The target is a DUF1918 domain-containing protein from Agromyces.

Target sequence: MEVIELRQTRELAAGDTLVNVHGRRFEVTKLVRVGRGIRVHYLTPEGDPGFFTAAPDAMSRVAAPIVVGSHAA

Starting nanobody, numbered sequentially like the target: QVQLVESGGGLVQPGGSLRLSCAASGSISSFYSVGWYRQAPGEQRESVASMLSSGTTSYADSVKGRFTISRDNAKNTVALQMNSLKPEDTAVYYCHANRQTFLTSTDYWGQGTQVTVSS

Computed backbone of the complex, before any changes:
């Protein structure tokens, strides 16, 4: 069981699963600071590389597993 | 840029078969979906068959059991095997692909190939 949580771009890490507005899942491969922004590199479900650049505090949708005993994610 | 080029159209008698092929200039494994549409004169373009990157296929009711979509990622081709053709299948057939990134969805179309089913 997974939930969609909002996470700041600066808090993303390789291996995280981003979820776009259509519900498709994209794996983060790396983050690179570019000026005042962060370039988020990812793989599409088809295995193609892509990226976008966002402000460090911009919110991203991340699929995260529900952790048993967590204090509400 | 992705280019799609169809081939294999032509004139065939009712009950006959044709195999359409679509060659892509880029890797077809990168597309969210590939497929075939058709348009007869005076009609709207309609989906005939599609295949998602997962391998899931969908067909128009009018062609189920007669048409089969397939792809060959190594050759960058998508094919439509059309059996038991009927006059109602007469149309221009278009190869279609959709690529999705995190932020965008882009459709690509071929120029079309004519299929005519007539006595």
């Amino acid at each position: 069981m997974e939930v969609i949580e909002l996470r700041q771009t600066r808090e993303l890490a390789a291996g995280d699963t981003l979820v776009n507005v259509h519900g498709r899942r994209f794996e983060v491969t790396k983050l690179v600071r570019v000026g005042r922004g962060i370039r988020v590199h990812y793989l599409t479900p088809e295995g193609d590389p892509g990226f976008f650049t966002a402000a460090p505090d911009a919110m991203s949708r991340v699929a995260a597993p529900i952790v048993v005993g967590s204090h509400a994610a | 840029q992705v280019q799609l080029v169809e081939s294999g159209g032509g004139l065939v008698q009712p009950g006959g078969s044709l195999r359409l092929s679509c060659a892509a200039s880029g890797s077809i494994s990168s597309f969210y979906s590939v497929g075939w549409y058709r348009q007869a004169p005076g009609e709207q373009r309609e989906s005939v068959a599609s295949m998602l990157s997962s391998g899931t296929t969908s067909y128009a009711d009018s062609v189920k059991g007669r048409f089969t979509i397939s792809r060959d990622n190594a050759k960058n081709t998508v094919a439509l095997q059309m059996n038991s053709l009927k006059p109602e299948d007469t149309a221009v057939y278009y190869c279609h692909a959709n690529r999705q990134t995190f932020l965008t969805s882009t459709d690509y179309w071929g120029q079309g190939t004519q299929v005519t089913v007539s006595s």

None of these binders has been made or tested, so all structures and effects on binding are predictions.

What happens when Arg99Trp replaces a CDR3 arginine that has no steady contact with the target? Predicted affinity is lower, and the starting design remains the current lead. The variant has no reliable modelled pose, so contacts cannot explain the loss.

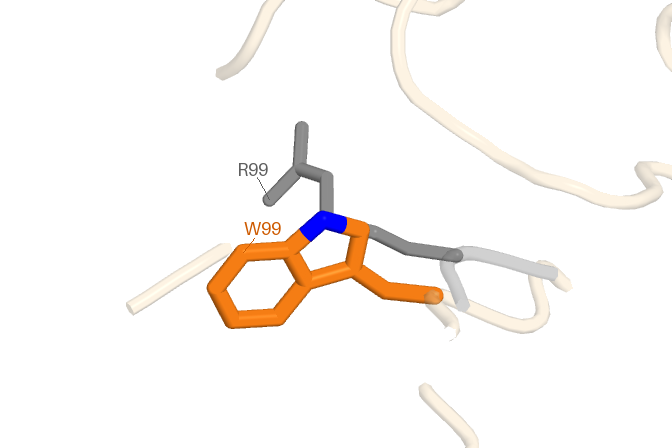
Arg99Trp, with no target residue near enough to draw; close-ups show old side chains in gray, new ones in orange and target residues in blue. Each close-up shows one of several predicted models, with close polar atoms joined by dashes; the discussion ignores those that don't recur across predictions.

How does Ser29Asp/Ser53Asn/Phe102His fare? Ser29 in CDR1 grazes the target's Glu46, while Ser53 in CDR2 packs against it and hydrogen-bonds to it. Phe102 in CDR3 rests on the target's Leu18, Val19, Asn20, Phe26, Tyr42 and Phe52, with backbone hydrogen bonds to Asn20 and Tyr42.

The modelled interaction gets much weaker, and no convincing pose emerges. Histidine may be too polar for that largely hydrophobic patch, though any of the edits could contribute.

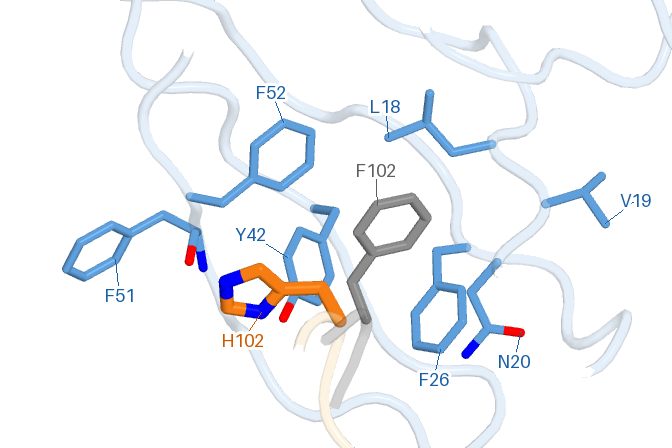
Phe102His with target residues including Leu18, Phe26, Tyr42 and Phe52.

Can Ser53Tyr/Gln100Tyr/Phe102Ser improve binding? Besides the Glu46 contact and the hydrophobic patch, this step involves CDR3's Gln100, which hydrogen-bonds to the target's Arg24. The variant is predicted to bind far more weakly, and its placement is uncertain. Serine probably cannot cover the surface that Phe102 does, and the new rings may not fit.

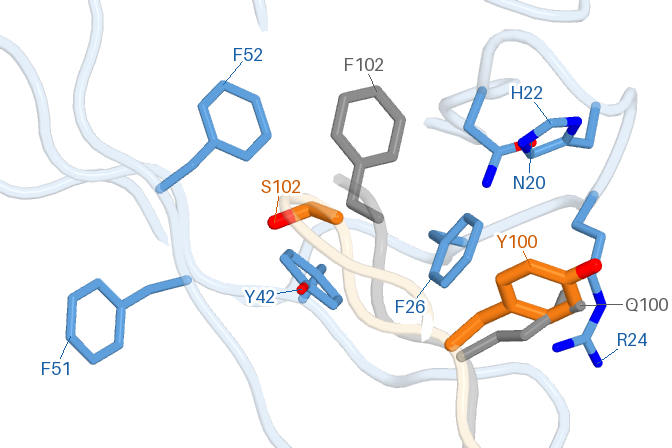
Phe102Ser and Gln100Tyr with the target's Asn20, His22, Arg24, Phe26, Tyr42 and Phe52.

What about Phe31Leu/Gln100Glu/Thr104Asp? Phe31 in CDR1 only brushes the target's Glu46, Gln100 bonds to its Arg24, and Thr104 in CDR3 has no lasting contact. The combination is predicted to be harmful. Glutamate would seem a natural partner for arginine, but with no dependable pose and other edits present, its own effect is unknown.

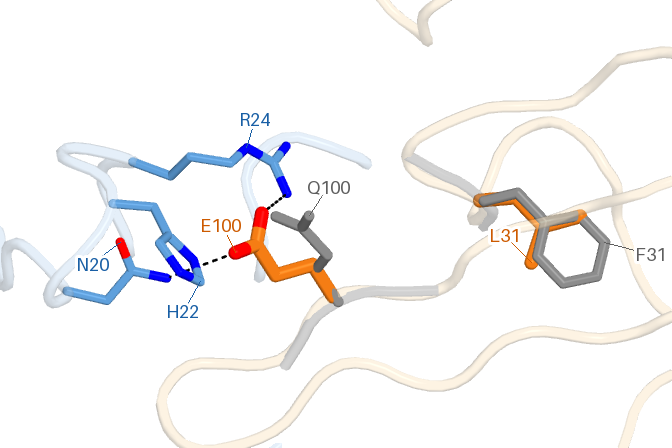
Gln100Glu and Phe31Leu with the target's Asn20, His22 and Arg24.

Tyr32 in CDR1 packs against the target's Arg24. Does a larger ring, Tyr32Trp, suit that spot? Predicted affinity is much lower, with no clear binding position. Both rings can stack on arginine in principle, so the difficulty may be tryptophan's size or shape.

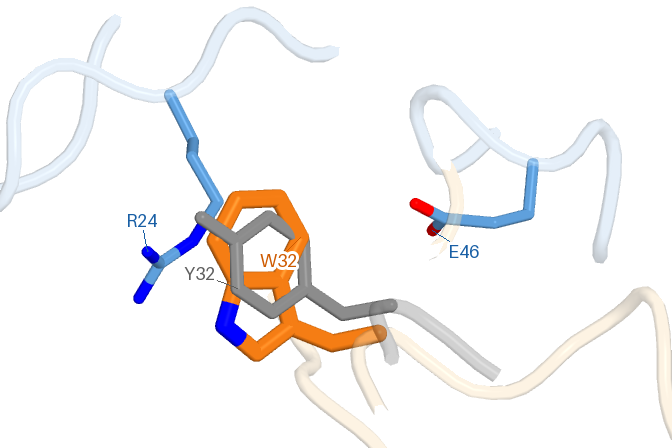
Tyr32Trp with the target's Arg24 and Glu46.

What do the asparagines of Ser30Asn/Gln100Asn/Phe102Asn do? Ser30 in CDR1 lies against the target's Asp48, Gln100 reaches its Arg24, and Phe102 covers the hydrophobic patch. This step is predicted to be very harmful and yields no trustworthy pose. Losing the ring at 102 is again a plausible cause, although a shorter side chain at 100 might also miss Arg24.

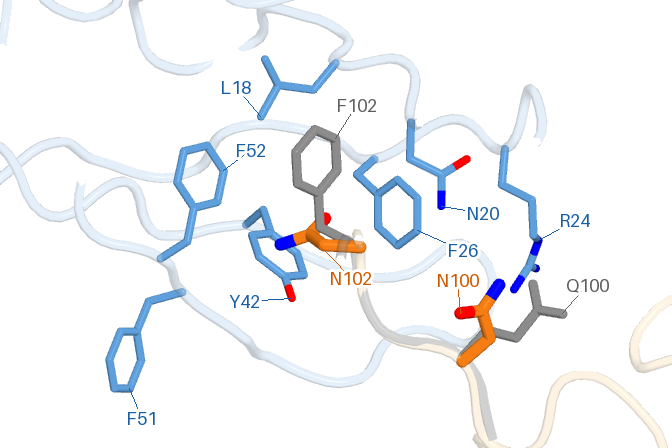
Phe102Asn and Gln100Asn with target residues including Asn20, Arg24, Phe26, Tyr42 and Phe52.

Thr101 in CDR3 lightly touches the target's Asn20, Phe26 and Tyr42. What follows from Thr101Trp? The modelled interaction weakens sharply, and the complex cannot be placed with confidence. There may be too little room for a large ring beside the binder's Phe102.

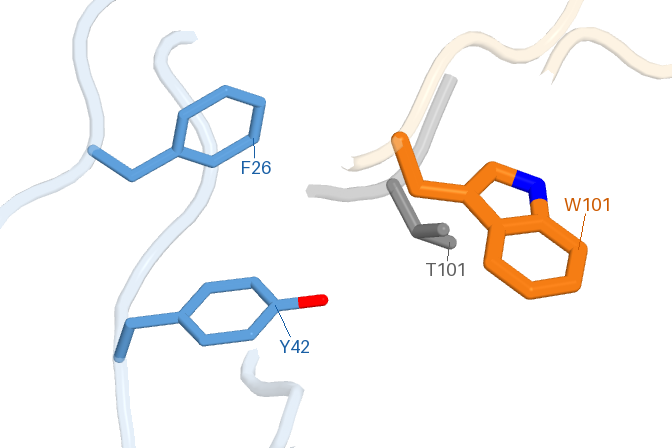
Thr101Trp with the target's Phe26 and Tyr42.

Ser29 makes only glancing contact with the target's Glu46, so does Ser29Ile matter? The nanobody is predicted to bind more weakly. No reliable pose shows why, though a branched, hydrophobic side chain might disturb CDR1.

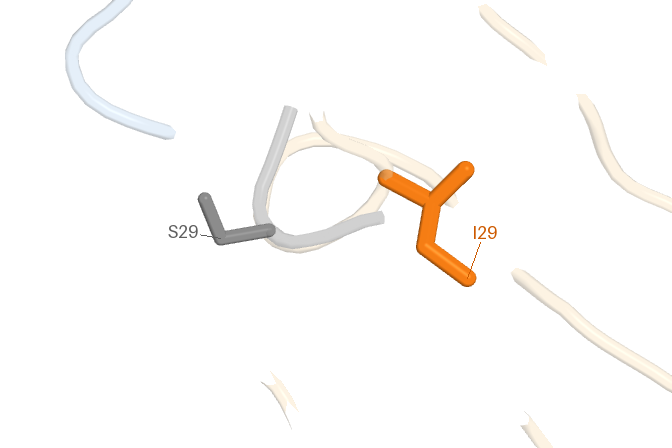
Ser29Ile, with no target residue within drawing range.

Phe31 likewise just skims the target's Glu46. What is the effect of Phe31Ser? Predicted affinity is far lower, and the pose becomes uncertain. So faint a contact hardly explains this; a sizeable side chain here may instead support the binder's own loop.

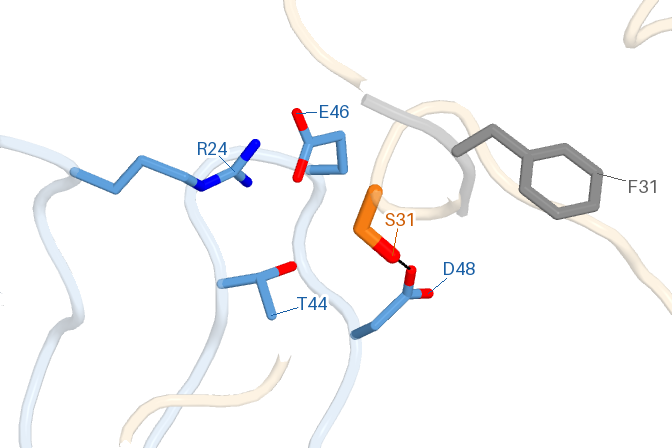
Phe31Ser with the target's Arg24, Thr44, Glu46 and Asp48.

How does CDR3 respond to Gln100Glu/Thr101Gly/Phe102Tyr? Gln100 bonds to the target's Arg24, Thr101 grazes Asn20, Phe26 and Tyr42, and Phe102 covers the hydrophobic patch. Predicted affinity is higher, and this variant becomes the current lead.

Glu100 forms a salt bridge with the target's Arg24 and hydrogen bonds with Asn20 and His22. The backbone bond to Asn20 now comes from Gly101 instead of position 102. Tyr102 keeps the ring's packing and the backbone bond to Tyr42, and adds a hydrogen bond to the backbone of the target's Arg61. The binder's Leu103 also settles against Phe52.

Glycine's flexibility may help its neighbours reach their partners. No edit can take sole credit, however, and Gln100Glu was also part of an earlier combination with lower predicted affinity.

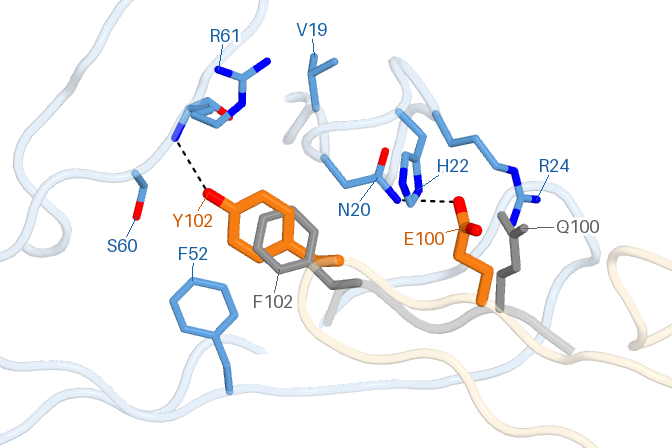
Phe102Tyr and Gln100Glu with target residues including Asn20, His22, Arg24, Phe52 and Arg61.

In the current lead, Tyr32 still leans on the target's Arg24. How does Tyr32Arg compare? The modelled interaction gets weaker. Arg32 finds no steady partner, Ser53 loses the target's Glu46, and Ser30 shifts from Asp48 to Glu46. Losing the ring and placing like charges close together probably unsettle this side of the interface.

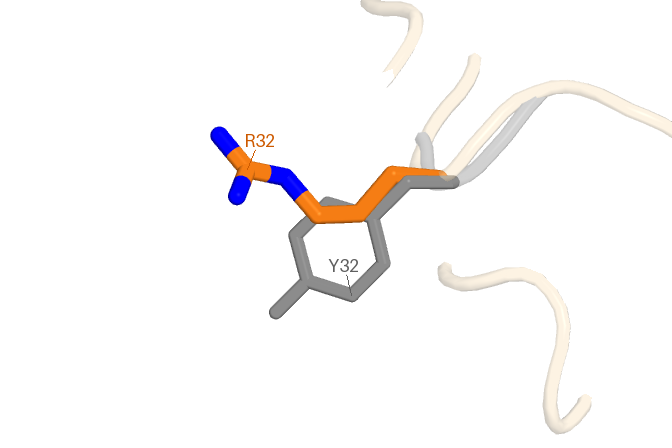
Tyr32Arg, with no target residue close enough to appear.

What does Phe31Trp/Arg99Gln/Glu100Gln change? Phe31 brushes the target's Glu46, Arg99 now brushes Asp48, and Glu100 bonds to Asn20, His22 and Arg24. This variant is predicted to bind more weakly than the current lead.

Trp31 still only grazes Glu46, Gln99 has no stable contact, and Ser30 loses Asp48. Gln100 merely skims the surface that glutamate bonded to. That suggests the negative charge matters, although this step does not isolate it.

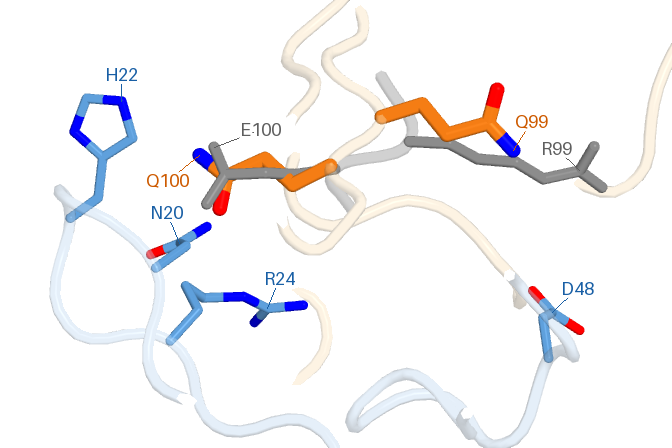
Glu100Gln and Arg99Gln with the target's Asn20, His22, Arg24 and Asp48.

Could an uncharged amide, through Tyr32Gln, stand in for the ring against the target's Arg24? The edit is predicted to be very harmful. Gln32 makes no lasting contact, while Ser30 and Ser53 lose the target's Asp48 and Glu46. Charge repulsion cannot explain this case, so tyrosine's packing seems to help hold the neighbouring contacts in place.

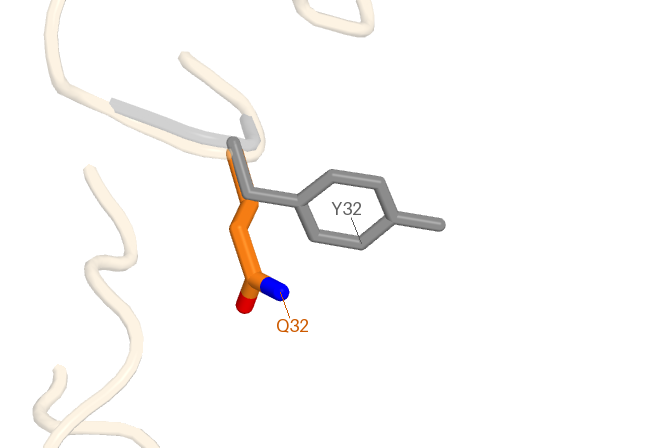
Tyr32Gln, with no target residue drawn nearby.

What if Phe31Gly removes the side chain that grazes the target's Glu46? Predicted affinity falls steeply, and no credible pose remains. As with serine, CDR1 may lose internal support, and glycine could loosen it further.

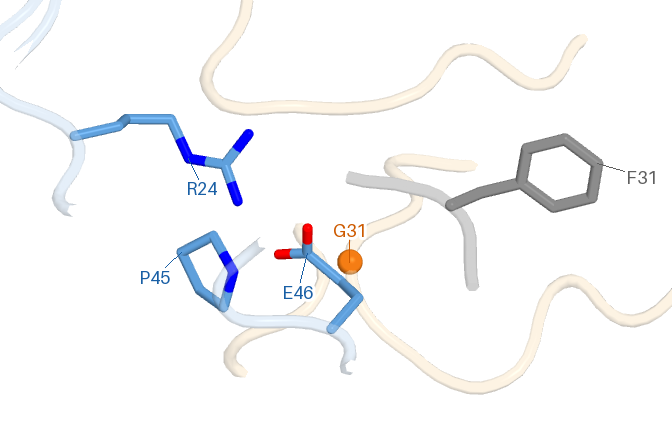
Phe31Gly with the target's Arg24, Pro45 and Glu46.

And if Phe31Met replaces that same ring, at the edge of the target's Glu46, with a flexible hydrophobic chain? The nanobody is predicted to bind more tightly, and the edit joins the current lead. Met31 touches Glu46 just as lightly, so the contacts do not explain the gain. Methionine may retain the bulk that serine and glycine lack while fitting the loop better than phenylalanine.

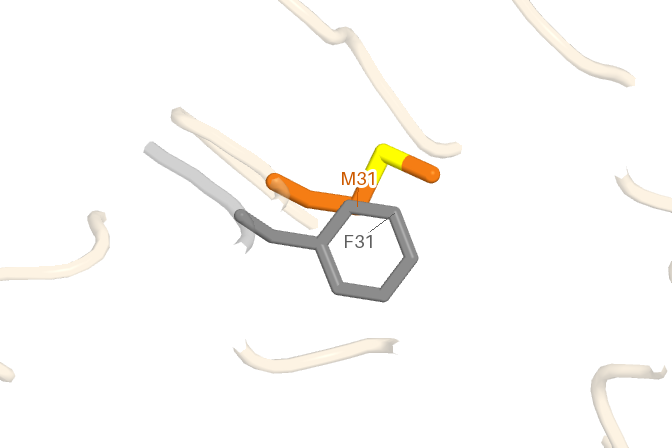
Phe31Met, with no target residue near enough to show.

Tyr32 packs on the target's positively charged Arg24, so what does the negative charge of Tyr32Asp bring? The modelled interaction becomes much weaker, without a dependable pose. Opposite charge apparently cannot replace the fit of the tyrosine ring, which no substitute tried here matches.

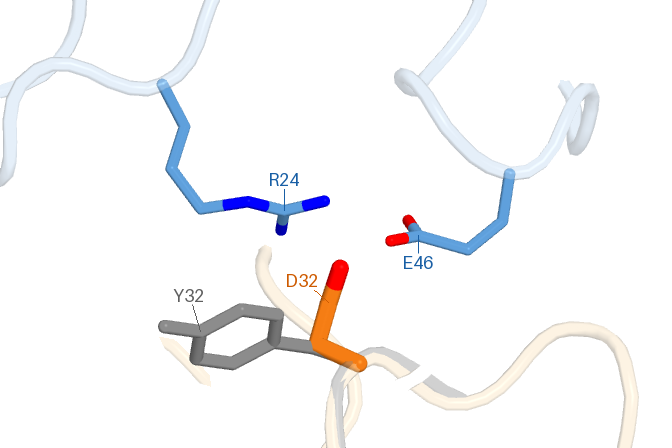
Tyr32Asp with the target's Arg24 and Glu46.

Ser53 packs against the target's Glu46 and hydrogen-bonds to it. Does the extra methyl group of Ser53Thr make a difference? Predicted affinity is much lower. Thr53 loses Glu46 and only brushes the target's Arg24, and new packing of Glu100 on His22 does not compensate. Branching probably keeps the hydroxyl from reaching its partner.

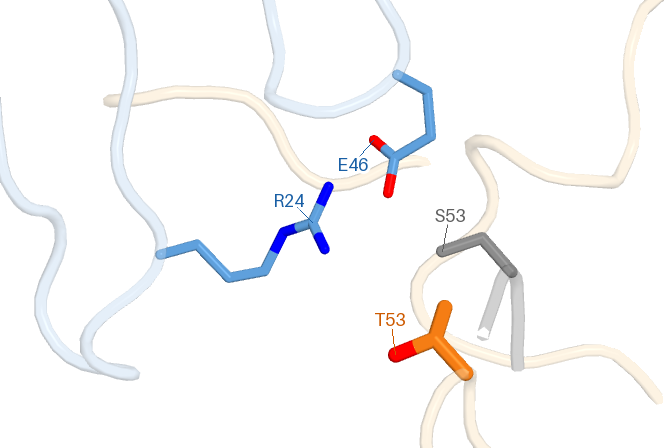
Ser53Thr with the target's Arg24 and Glu46.

In the current lead, Arg99 forms a salt bridge with the target's Asp48 and a hydrogen bond to the backbone of Pro49. What does Arg99Trp do here? The variant is predicted to bind far more tightly and becomes the current lead.

Trp99 packs on the target's Thr44 and hydrogen-bonds to Asp48, so it offers a broad nonpolar face while keeping a polar link. The same edit lowers predicted affinity in the starting design. Its benefit therefore seems to depend on the edits at 31 and 100 to 102, some of which may position the loop to receive the ring.

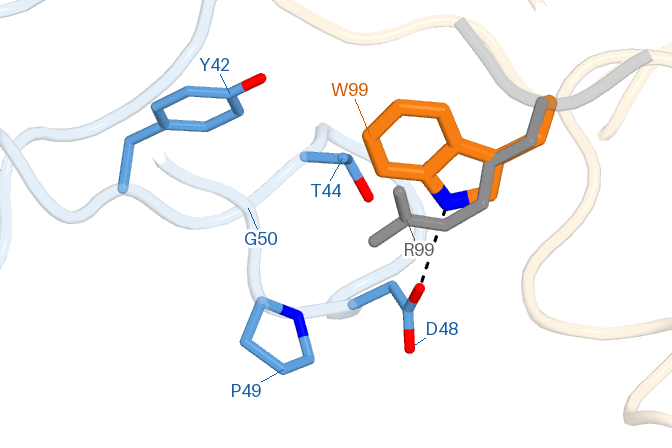
Arg99Trp with the target's Tyr42, Thr44, Asp48, Pro49 and Gly50.

The best design overall carries Phe31Met/Arg99Trp/Gln100Glu/Thr101Gly/Phe102Tyr. It has a confidently modelled interface and much higher predicted affinity than the starting nanobody.

Its sequence: QVQLVESGGGLVQPGGSLRLSCAASGSISSMYSVGWYRQAPGEQRESVASMLSSGTTSYADSVKGRFTISRDNAKNTVALQMNSLKPEDTAVYYCHANWEGYLTSTDYWGQGTQVTVSS

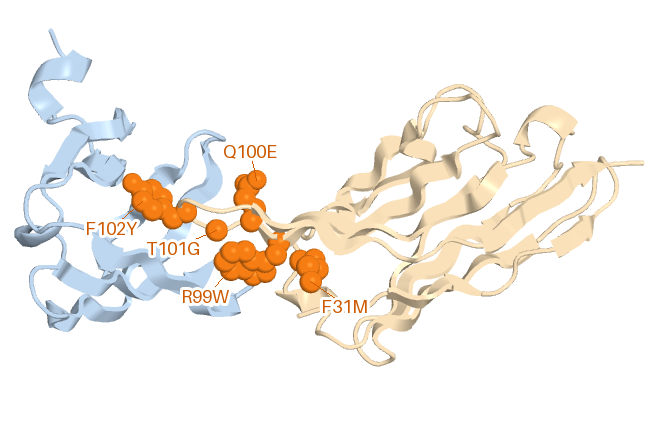
The final complex, with the target in pale blue, the binder in pale orange and the side chains that differ from the start as orange spheres.

Against this target, the predictions favor an aromatic residue at binder position 102, covering the strand surface formed by the target's Leu18, Val19, Asn20, Phe26, Tyr42 and Phe52. Tyrosine there also reaches the target's Arg61, and the binder's Leu103 adds packing on Phe52. It works as a set with glycine at 101 and glutamate at 100, which engages the target's Asn20, His22 and Arg24. With these and Met31 present, tryptophan at 99 is favored against the target's Thr44 and Asp48.

Outside CDR3, the predictions favor keeping Tyr32 on the target's Arg24 and the small, unbranched Ser53 on Glu46. Ser30 packs on and hydrogen-bonds to the target's Asp48 in the best design, and position 31 prefers methionine despite scarcely touching the target. They argue against replacing Tyr32, shrinking 31 to serine or glycine, branching at 29 or 53, and placing a large ring at 101. Histidine, serine and asparagine at 102 also look unfavorable, though each is seen only alongside other edits.